How does a nanobody grip a surface where charged, polar and oily side chains lie side by side? Charges need partners, and polar groups taken out of water need new hydrogen bonds. That is the problem posed by this site on a bacterial SMI1/KNR4 family protein.

Target sequence: MNYLEFIEKAVTQDKRNVFSNYDGALDFVPNDLKAFYKKYNPSDVEINSVRFSPAEKLAAIQEEYSYLNAQFIFATCNGDPIFLHDGLVYTAPHGVNNPKWELLAKDINTYFSSLVVKSFS

Starting nanobody: QVQLVESGGGVVQAGGSLRLSCAASGSDFITLAMAWYRQAPGNVRRLVAAIARRIPYINYEDSVRGRFTISRDNAENTVSLQMNSLKPEDTAIYYCNVTFFREDNGEVRESWGQGTQVTVSS

This is the structural model for those sequences.
């Protein structure tokens, strides 16, 4: 995975976006994201209105959105969770019973690439 | 290890133009982004413009959009800020900033220039 372009986008958009090594437990993190969180823990990161959960808060965000029965939540956009399920990346509206899942990307690499190439003005 | 050399500041009348330049030098680093910040008297240092190294992405502060143009020369590892239609409100110390990845130890770091004064007379 080439996370350097993603980090480059983040720090260019706002230098307060911070990535750091993480030494804590990551057993519950899917393999798709485990290497990312270990090397580049998004300690305080928002890109294109997408706020990444830092490793320290990953367990709490799973509980917050447990009603989805999603495999792994890792970010939010305007309160809507962004999550991995069966290797696919989805979002769903918050505050709705039995929300419809919207597919955002076929895998985590494609999702990260989509955040790099999107333009904002 | 990353040295920044800034130039181009000075005093100009309102409506005038200035061009700031900053060259980054050193060994064993990969630039991720280059930026200009400014600090007006009594205020915190704030972003003016930032440009990514490889991806086609530029970020401008709203008050300079359309008047200032950030550009970079990847071969010379230089960032420039063309400042047109200058206003007294643009008076500040302007700082070059580089975010880079160190090849020898794998860390993301930043470096700041010493600052250059820009003064816009009314």
């Amino acid at each position: 995975m080439n996370y350097l372009e993603f980090i480059e986008k983040a720090v260019t958009q706002d230098k307060r976006n911070v990535f750091s090594n993480y030494d804590g437990a990551l057993d519950f993190v899917p393999n798709d994201l485990k290497a990312f969180y270990k090397k580049y823990n998004p300690s305080d990161v928002e890109i294109n209105s997408v706020r990444f959960s830092p490793a320290e808060k990953l367990a709490a965000i799973q509980e917050e959105y447990s009603y989805l029965n999603a495999q792994f939540i890792f970010a939010t956009c305007n309160g809507d969770p962004i999550f991995l399920h069966d290797g696919l990346v989805y979002t769903a509206p918050h505050g709705v019973n039995n929300p419809k899942w919207e597919l955002l990307a076929k895998d985590i690499n494609t999702y990260f690439s989509s955040l790099v190439v999107k333009s904002f003005s | 290890q990353v040295q920044l050399v800034e130039s181009g500041g000075g005093v100009v009348q309102a409506g005038g133009s200035l061009r700031l330049s900053c060259a980054a030098s050193g060994s064993d680093f990969i630039t991720l982004a280059m930026a200009w910040y400014r600090q007006a008297p009594g205020n915190v240092r704030r972003l003016v413009a930032a440009i990514a190294r490889r991806i086609p992405y530029i970020n401008y502060e709203d008050s300079v959009r359309g008047r200032f143009t950030i550009s970079r020369d990847n071969a010379e590892n230089t960032v420039s800020l063309q400042m047109n239609s200058l206003k007294p409100e643009d008076t500040a110390i302007y700082y070059c900033n580089v975010t880079f990845f160190r090849e020898d130890n794998g860390e993301v770091r930043e470096s700041w220039g010493q600052g250059t004064q820009v003064t816009v007379s009314s």

All structures and binding outcomes here are computed predictions, and none comes from an assay. Numbering runs sequentially along each chain, with no antibody scheme. Every swap is made in the binder, on the best design so far, called the incumbent. The starting design has no reliably modelled placement on the target, so its contacts are unknown.

How would you describe the impact on binding of Ile55 to Tyr, in the binder's CDR2 loop?

Result: Negative, by prediction. The larger, aromatic side chain leaves the placement unresolved, so no contact explains the decline.

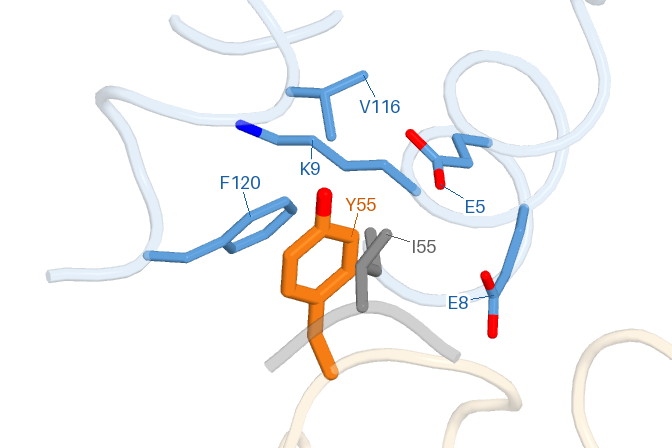
Ile55 to Tyr near target Glu5, Lys9 and Val116, with the old side chain gray, the new one orange and target residues blue. These views use one predicted model apiece and draw its polar contacts as dashes; some don't hold up in repeat predictions, and the text doesn't count them.

Does Ile55 to His, a smaller and more polar ring, favour binding or disfavour it?

Result: The prediction disfavours it. The nanobody still finds no definite position, and Ile55 stays.

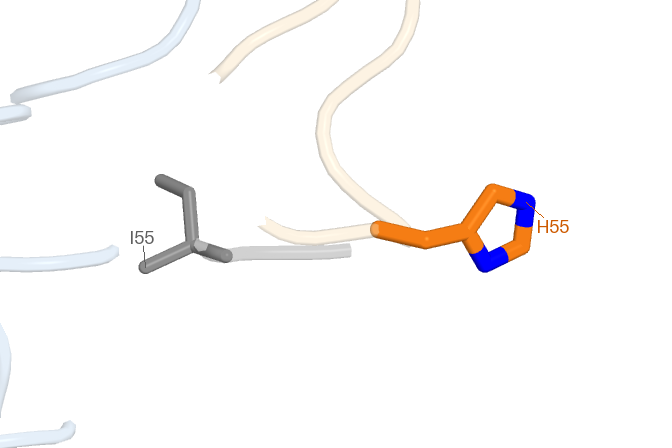
Ile55 to His, with the old binder laid onto the new pose.

If the incumbent acquires Ala33 to Gly in CDR1, with Ala50 to Thr and Ile55 to Phe in CDR2, which way does binding move?

Result: Downward, as computed. The placement remains uncertain, and the three effects cannot be separated.

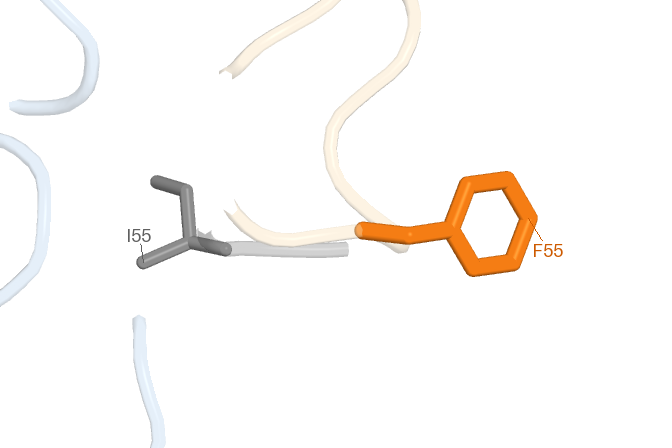
Ile55 to Phe, with the old binder laid onto the new pose.

Ile55 to Leu: keep or toss?

Result: Toss; predicted binding worsens. Leucine matches isoleucine in size and oiliness but branches differently, so shape may matter here, though no dependable structure confirms it.

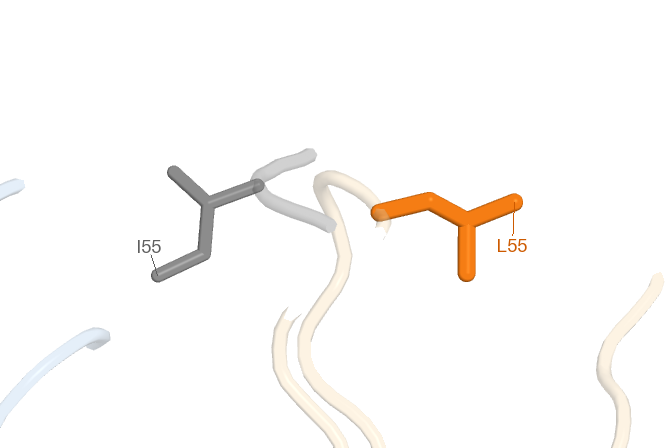
Ile55 to Leu, with the old binder laid onto the new pose.

What is the impact of Ala52 to Tyr and Asn59 to Ser in CDR2, with Thr99 to Pro in CDR3?

Result: Negative for predicted binding. Added bulk, a shorter polar group and a constrained backbone arrive together, with no trustworthy contacts to tell them apart.

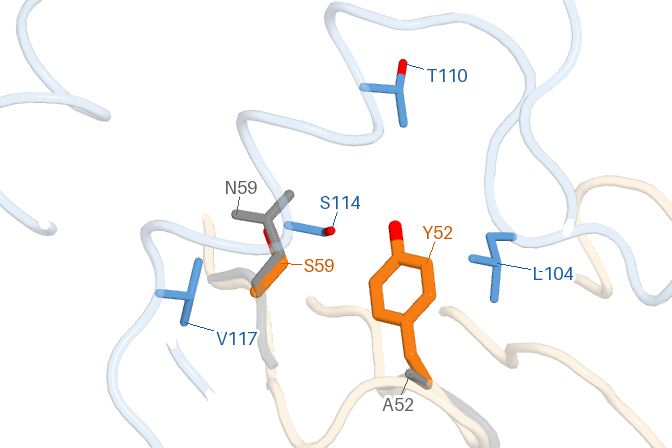
Ala52 to Tyr and Asn59 to Ser near target Leu104, Thr110 and Ser114, with the old binder laid onto the new pose.

Does Thr99 to Asn, in CDR3, favour binding or disfavour it?

Result: Disfavours it, in the model. Losing threonine's branched shape could be the cost, but the interface remains undefined.

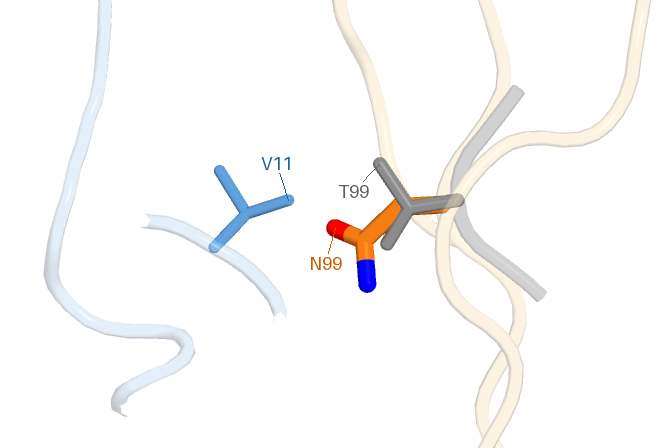
Thr99 to Asn beside target Val11.

Suppose the incumbent acquires Tyr57 to Arg in CDR2: where does binding go?

Result: Down, by prediction. A flexible cation replaces an aromatic ring, and no settled interface emerges to explain the loss.

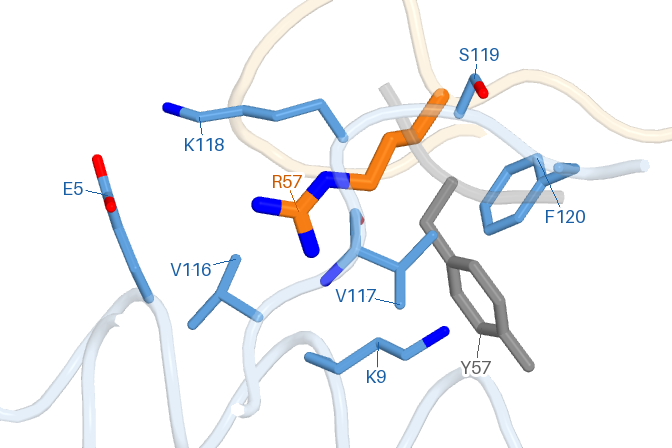
Tyr57 to Arg near target Glu5, Lys9 and Phe120.

Ile55 to Ser, Tyr57 to Arg and Asn59 to Trp, all in CDR2: keep or toss?

Result: Toss; computed binding worsens, again without a clear placement. Arg57 is unfavourable alone and may contribute. The starting design remains the incumbent.

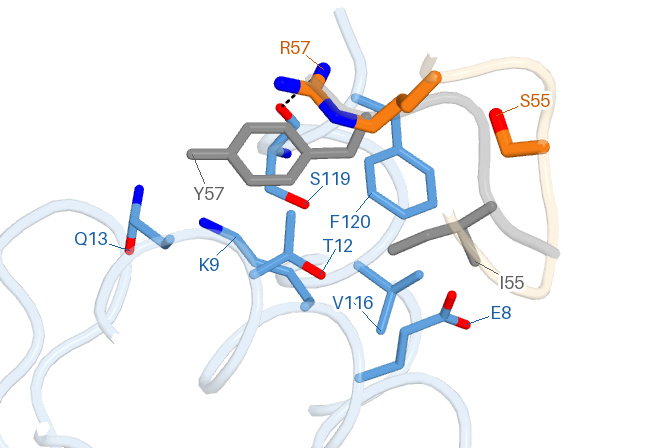
Tyr57 to Arg and Ile55 to Ser near target Glu8, Lys9, Thr12 and Gln13.

How would you describe the impact of Arg53 to Ile, in CDR2?

Result: Strongly positive for predicted binding, and this design becomes the incumbent. The nanobody now has a defined position against a target helix, where the backbone of its Ile53 hydrogen-bonds to target Glu8. A backbone bond does not itself require isoleucine, so the benefit is probably indirect: replacing a long, charged side chain with a compact, branched one may help CDR2 adopt a suitable shape.

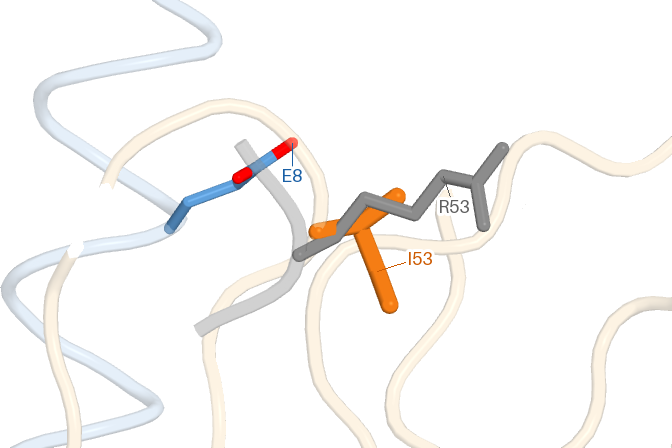
Arg53 to Ile beside target Glu8.

In CDR1, Leu32 rests against target Glu8. Binder Tyr57 lies over target Lys9, Thr12 and Gln13, hydrogen-bonding to the last, while binder Asn59 bonds to the target backbone at Thr12 and Gln13. Do Leu32 to Lys, Tyr57 to Thr and Asn59 to Ser favour binding or disfavour it?

Result: The prediction heavily disfavours them, and the defined placement is lost. Shorter side chains may fail to reach the helix, and lysine may replace leucine's packing poorly despite the nearby acid.

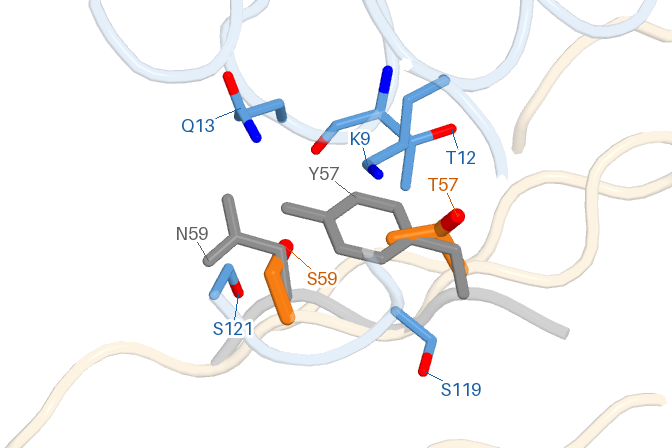
Tyr57 to Thr and Asn59 to Ser near target Lys9, Thr12 and Gln13, laid onto the earlier pose.

Pro56 in CDR2 makes no consistent contact with the target. If the incumbent acquires Pro56 to Asp, which way does binding move?

Result: Sharply downward, as modelled, with no reliable placement. Direct contacts do not explain this. Proline's rigidity may position its neighbours Ile55 and Tyr57, or the new charge may be unwelcome.

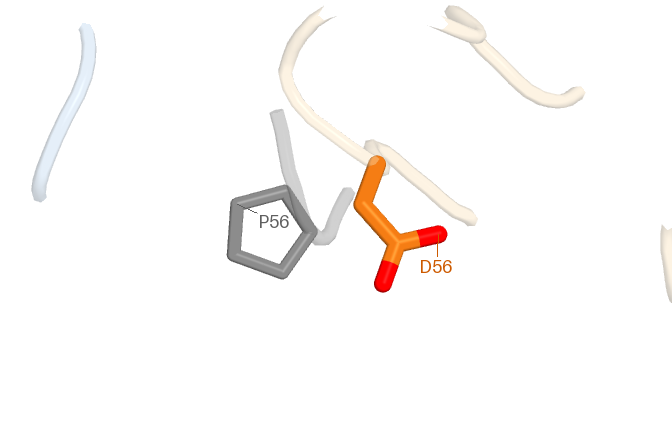
Pro56 to Asp, laid onto the earlier pose.

Binder Leu32 touches target Glu8, binder Ile55 nestles among target Glu5, Lys9 and Val116, and binder Thr99 meets target Val11. Leu32 to Gly, Ile55 to Met and Thr99 to Gly: keep or toss?

Result: Toss; predicted binding worsens greatly and the interface becomes uncertain. Glycines remove packing surface and loosen loops, while methionine is floppier than isoleucine. Any of these could contribute.

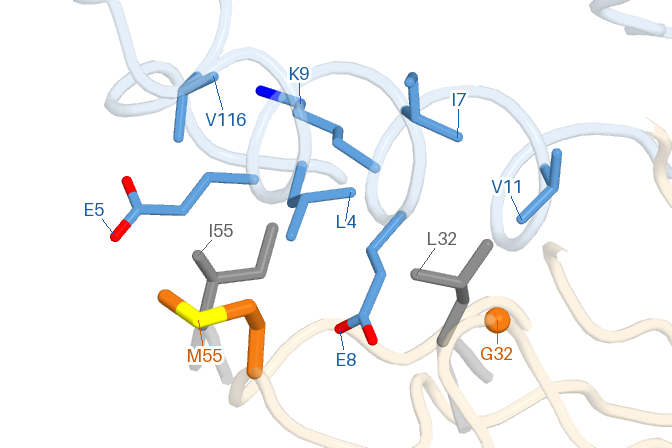
Ile55 to Met and Leu32 to Gly near target Leu4, Glu5, Glu8 and Val116.

Arg54 in CDR2 engages target Glu8 through packing, a salt bridge and a backbone hydrogen bond. Binder Tyr57 covers the helix, and Asn97 in CDR3 grazes target Lys15. What is the impact of Arg54 to Pro, Tyr57 to Trp and Asn97 to Leu?

Result: Very negative, by prediction, leaving no dependable placement. Proline has neither a positive charge nor a backbone NH to offer Glu8, a plausible cause, although the other swaps may also hurt.

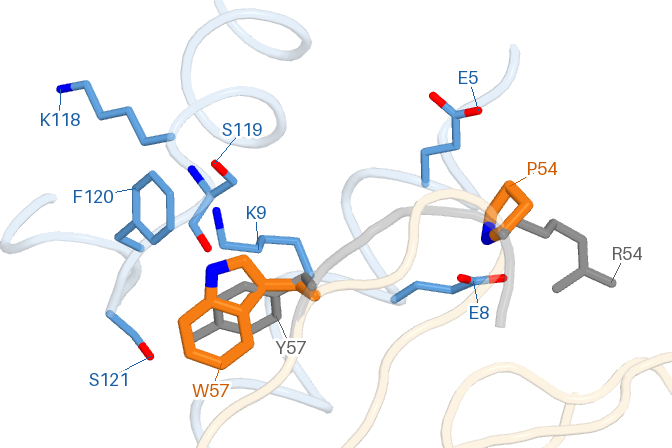
Tyr57 to Trp and Arg54 to Pro near target Glu5, Glu8 and Lys9, laid onto the earlier pose.

Binder Leu32 and Arg54 both contact target Glu8, and binder Asn59 bonds to the helix backbone. Do Leu32 to Gly, Arg54 to Ser and Asn59 to Phe favour binding or disfavour it?

Result: They strongly disfavour it in the model, which can no longer place the nanobody with confidence. The likely cost is less packing and charge pairing around Glu8, together with a phenylalanine side chain that cannot make asparagine's hydrogen bonds.

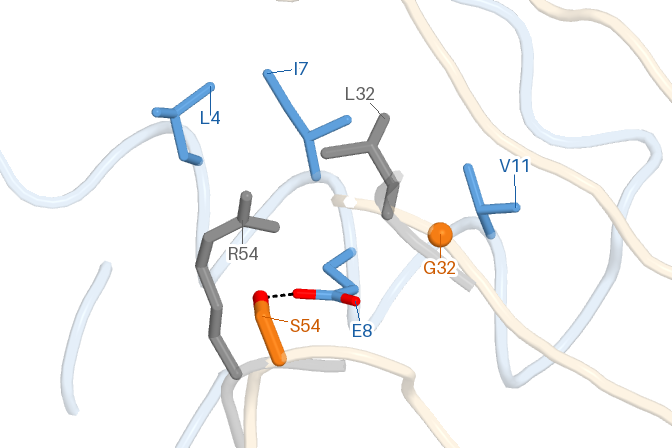
Leu32 to Gly and Arg54 to Ser near target Leu4, Ile7, Glu8 and Val11.

Binder Tyr57 spans target Lys9, Thr12 and Gln13. If the incumbent acquires Tyr57 to Thr alone, where does binding go?

Result: Downward, as computed. Thr57 still touches Lys9 and Thr12 but loses both the packing and the hydrogen bond at Gln13, probably for lack of reach. Binder Ile55 gains contact with target Glu8, while binder Ala33 and framework Trp112 part from target Thr12 and Lys15, respectively. The decline is milder than when Lys32 and Ser59 accompany this swap, suggesting that one or both add harm.

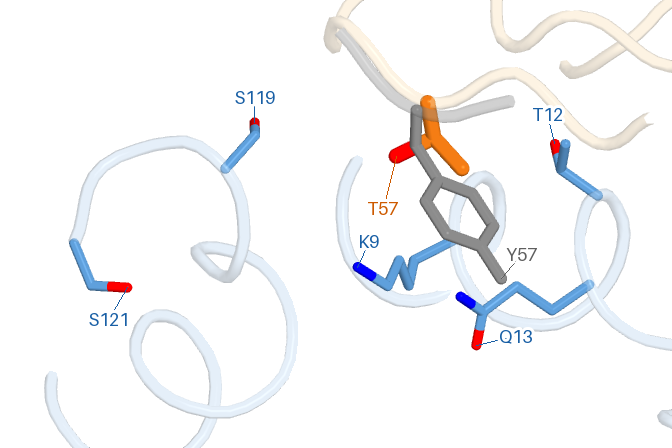
Tyr57 to Thr near target Lys9, Thr12 and Gln13.

In CDR3, Phe101 leans on target Lys39 and Tyr40, Glu107 brushes target Asn21, and Glu110 forms a salt bridge with target Lys15. Phe101 to Val, Glu107 to Gly and Glu110 to Asp: keep or toss?

Result: Keep; predicted binding improves greatly, and all three join Ile53 in the incumbent. Val101 retains contact with target Tyr40, while Asp110 keeps the salt bridge and also packs against target Lys15, as binder Asn97 now does. Gly107 forms a backbone-to-backbone hydrogen bond with target Lys39. Binder Val108 forms another with target Phe19 and packs against it. Smaller side chains and glycine's flexibility may let the two backbones approach, but no single swap can take the credit.

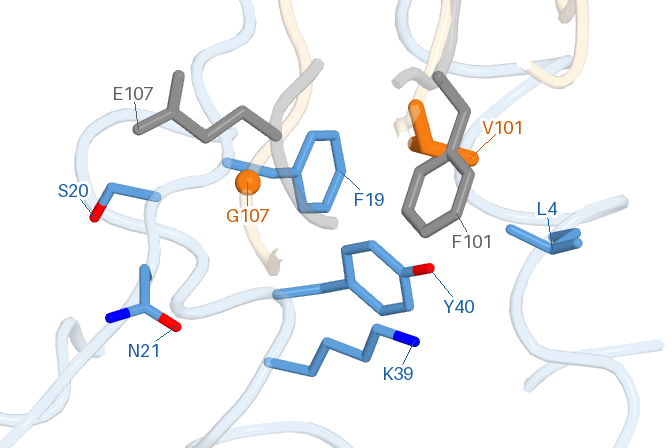
Phe101 to Val and Glu107 to Gly near target Phe19, Asn21, Lys39 and Tyr40.

Gly106 in CDR3 only skims target Asn21 and Lys39. How would you describe the impact of Gly106 to Ala?

Result: Negligible, by prediction, so the incumbent keeps glycine. Alanine sits more fully against both target residues, suggesting room for a methyl group but little to gain from one.

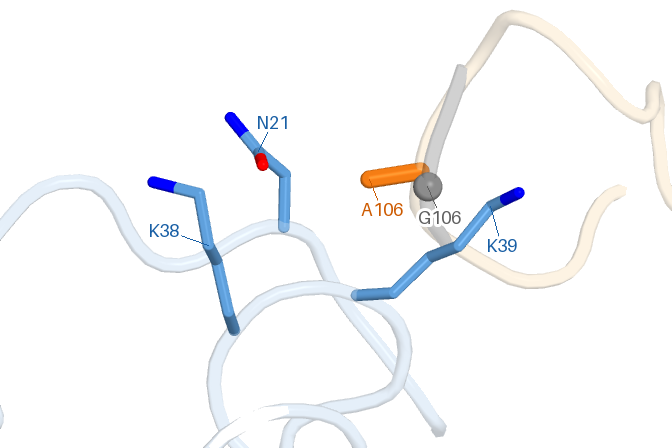
Gly106 to Ala near target Asn21, Lys38 and Lys39.

The best design overall carries Arg53 to Ile, Phe101 to Val, Glu107 to Gly and Glu110 to Asp. Its interface is confidently modelled, and it is predicted to bind far better than the start.

Final sequence: QVQLVESGGGVVQAGGSLRLSCAASGSDFITLAMAWYRQAPGNVRRLVAAIAIRIPYINYEDSVRGRFTISRDNAENTVSLQMNSLKPEDTAIYYCNVTFVREDNGGVRDSWGQGTQVTVSS

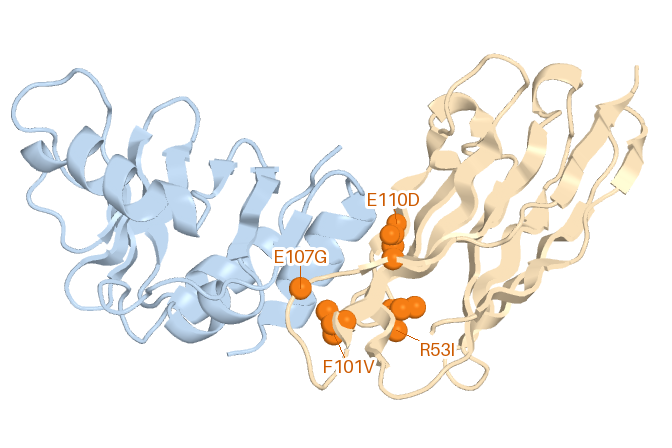
The final complex, with the target pale blue, the binder pale orange and side chains that differ from the start as orange spheres.

Along the target helix, the predictions favour close packing supported by hydrogen bonds. Binder Leu32 covers target Leu4, Ile7 and Glu8, while the backbones of binder Ile53 and Arg54 bond to that glutamate. The preferred binder has branched Ile55, rigid Pro56, a far-reaching aromatic Tyr57, an amide at Asn59 for the helix backbone, and Thr99 against target Val11.

In CDR3, they favour compact Val101, Gly107 and Asp110 as a set, with backbone bonds to target Phe19 and Lys39. Target Lys15 receives an acidic partner in Asp110 and packing from binder Tyr37, Asn97 and Trp112.

The predictions argue against arginine at binder position 53, aspartate at 56 and threonine at 57. On the less certain evidence of the starting design, they also discourage rings or leucine at 55, arginine at 57 and asparagine at 99. Replacing Leu32, Arg54 or Asn59 looks risky too, although those swaps appear only in combinations.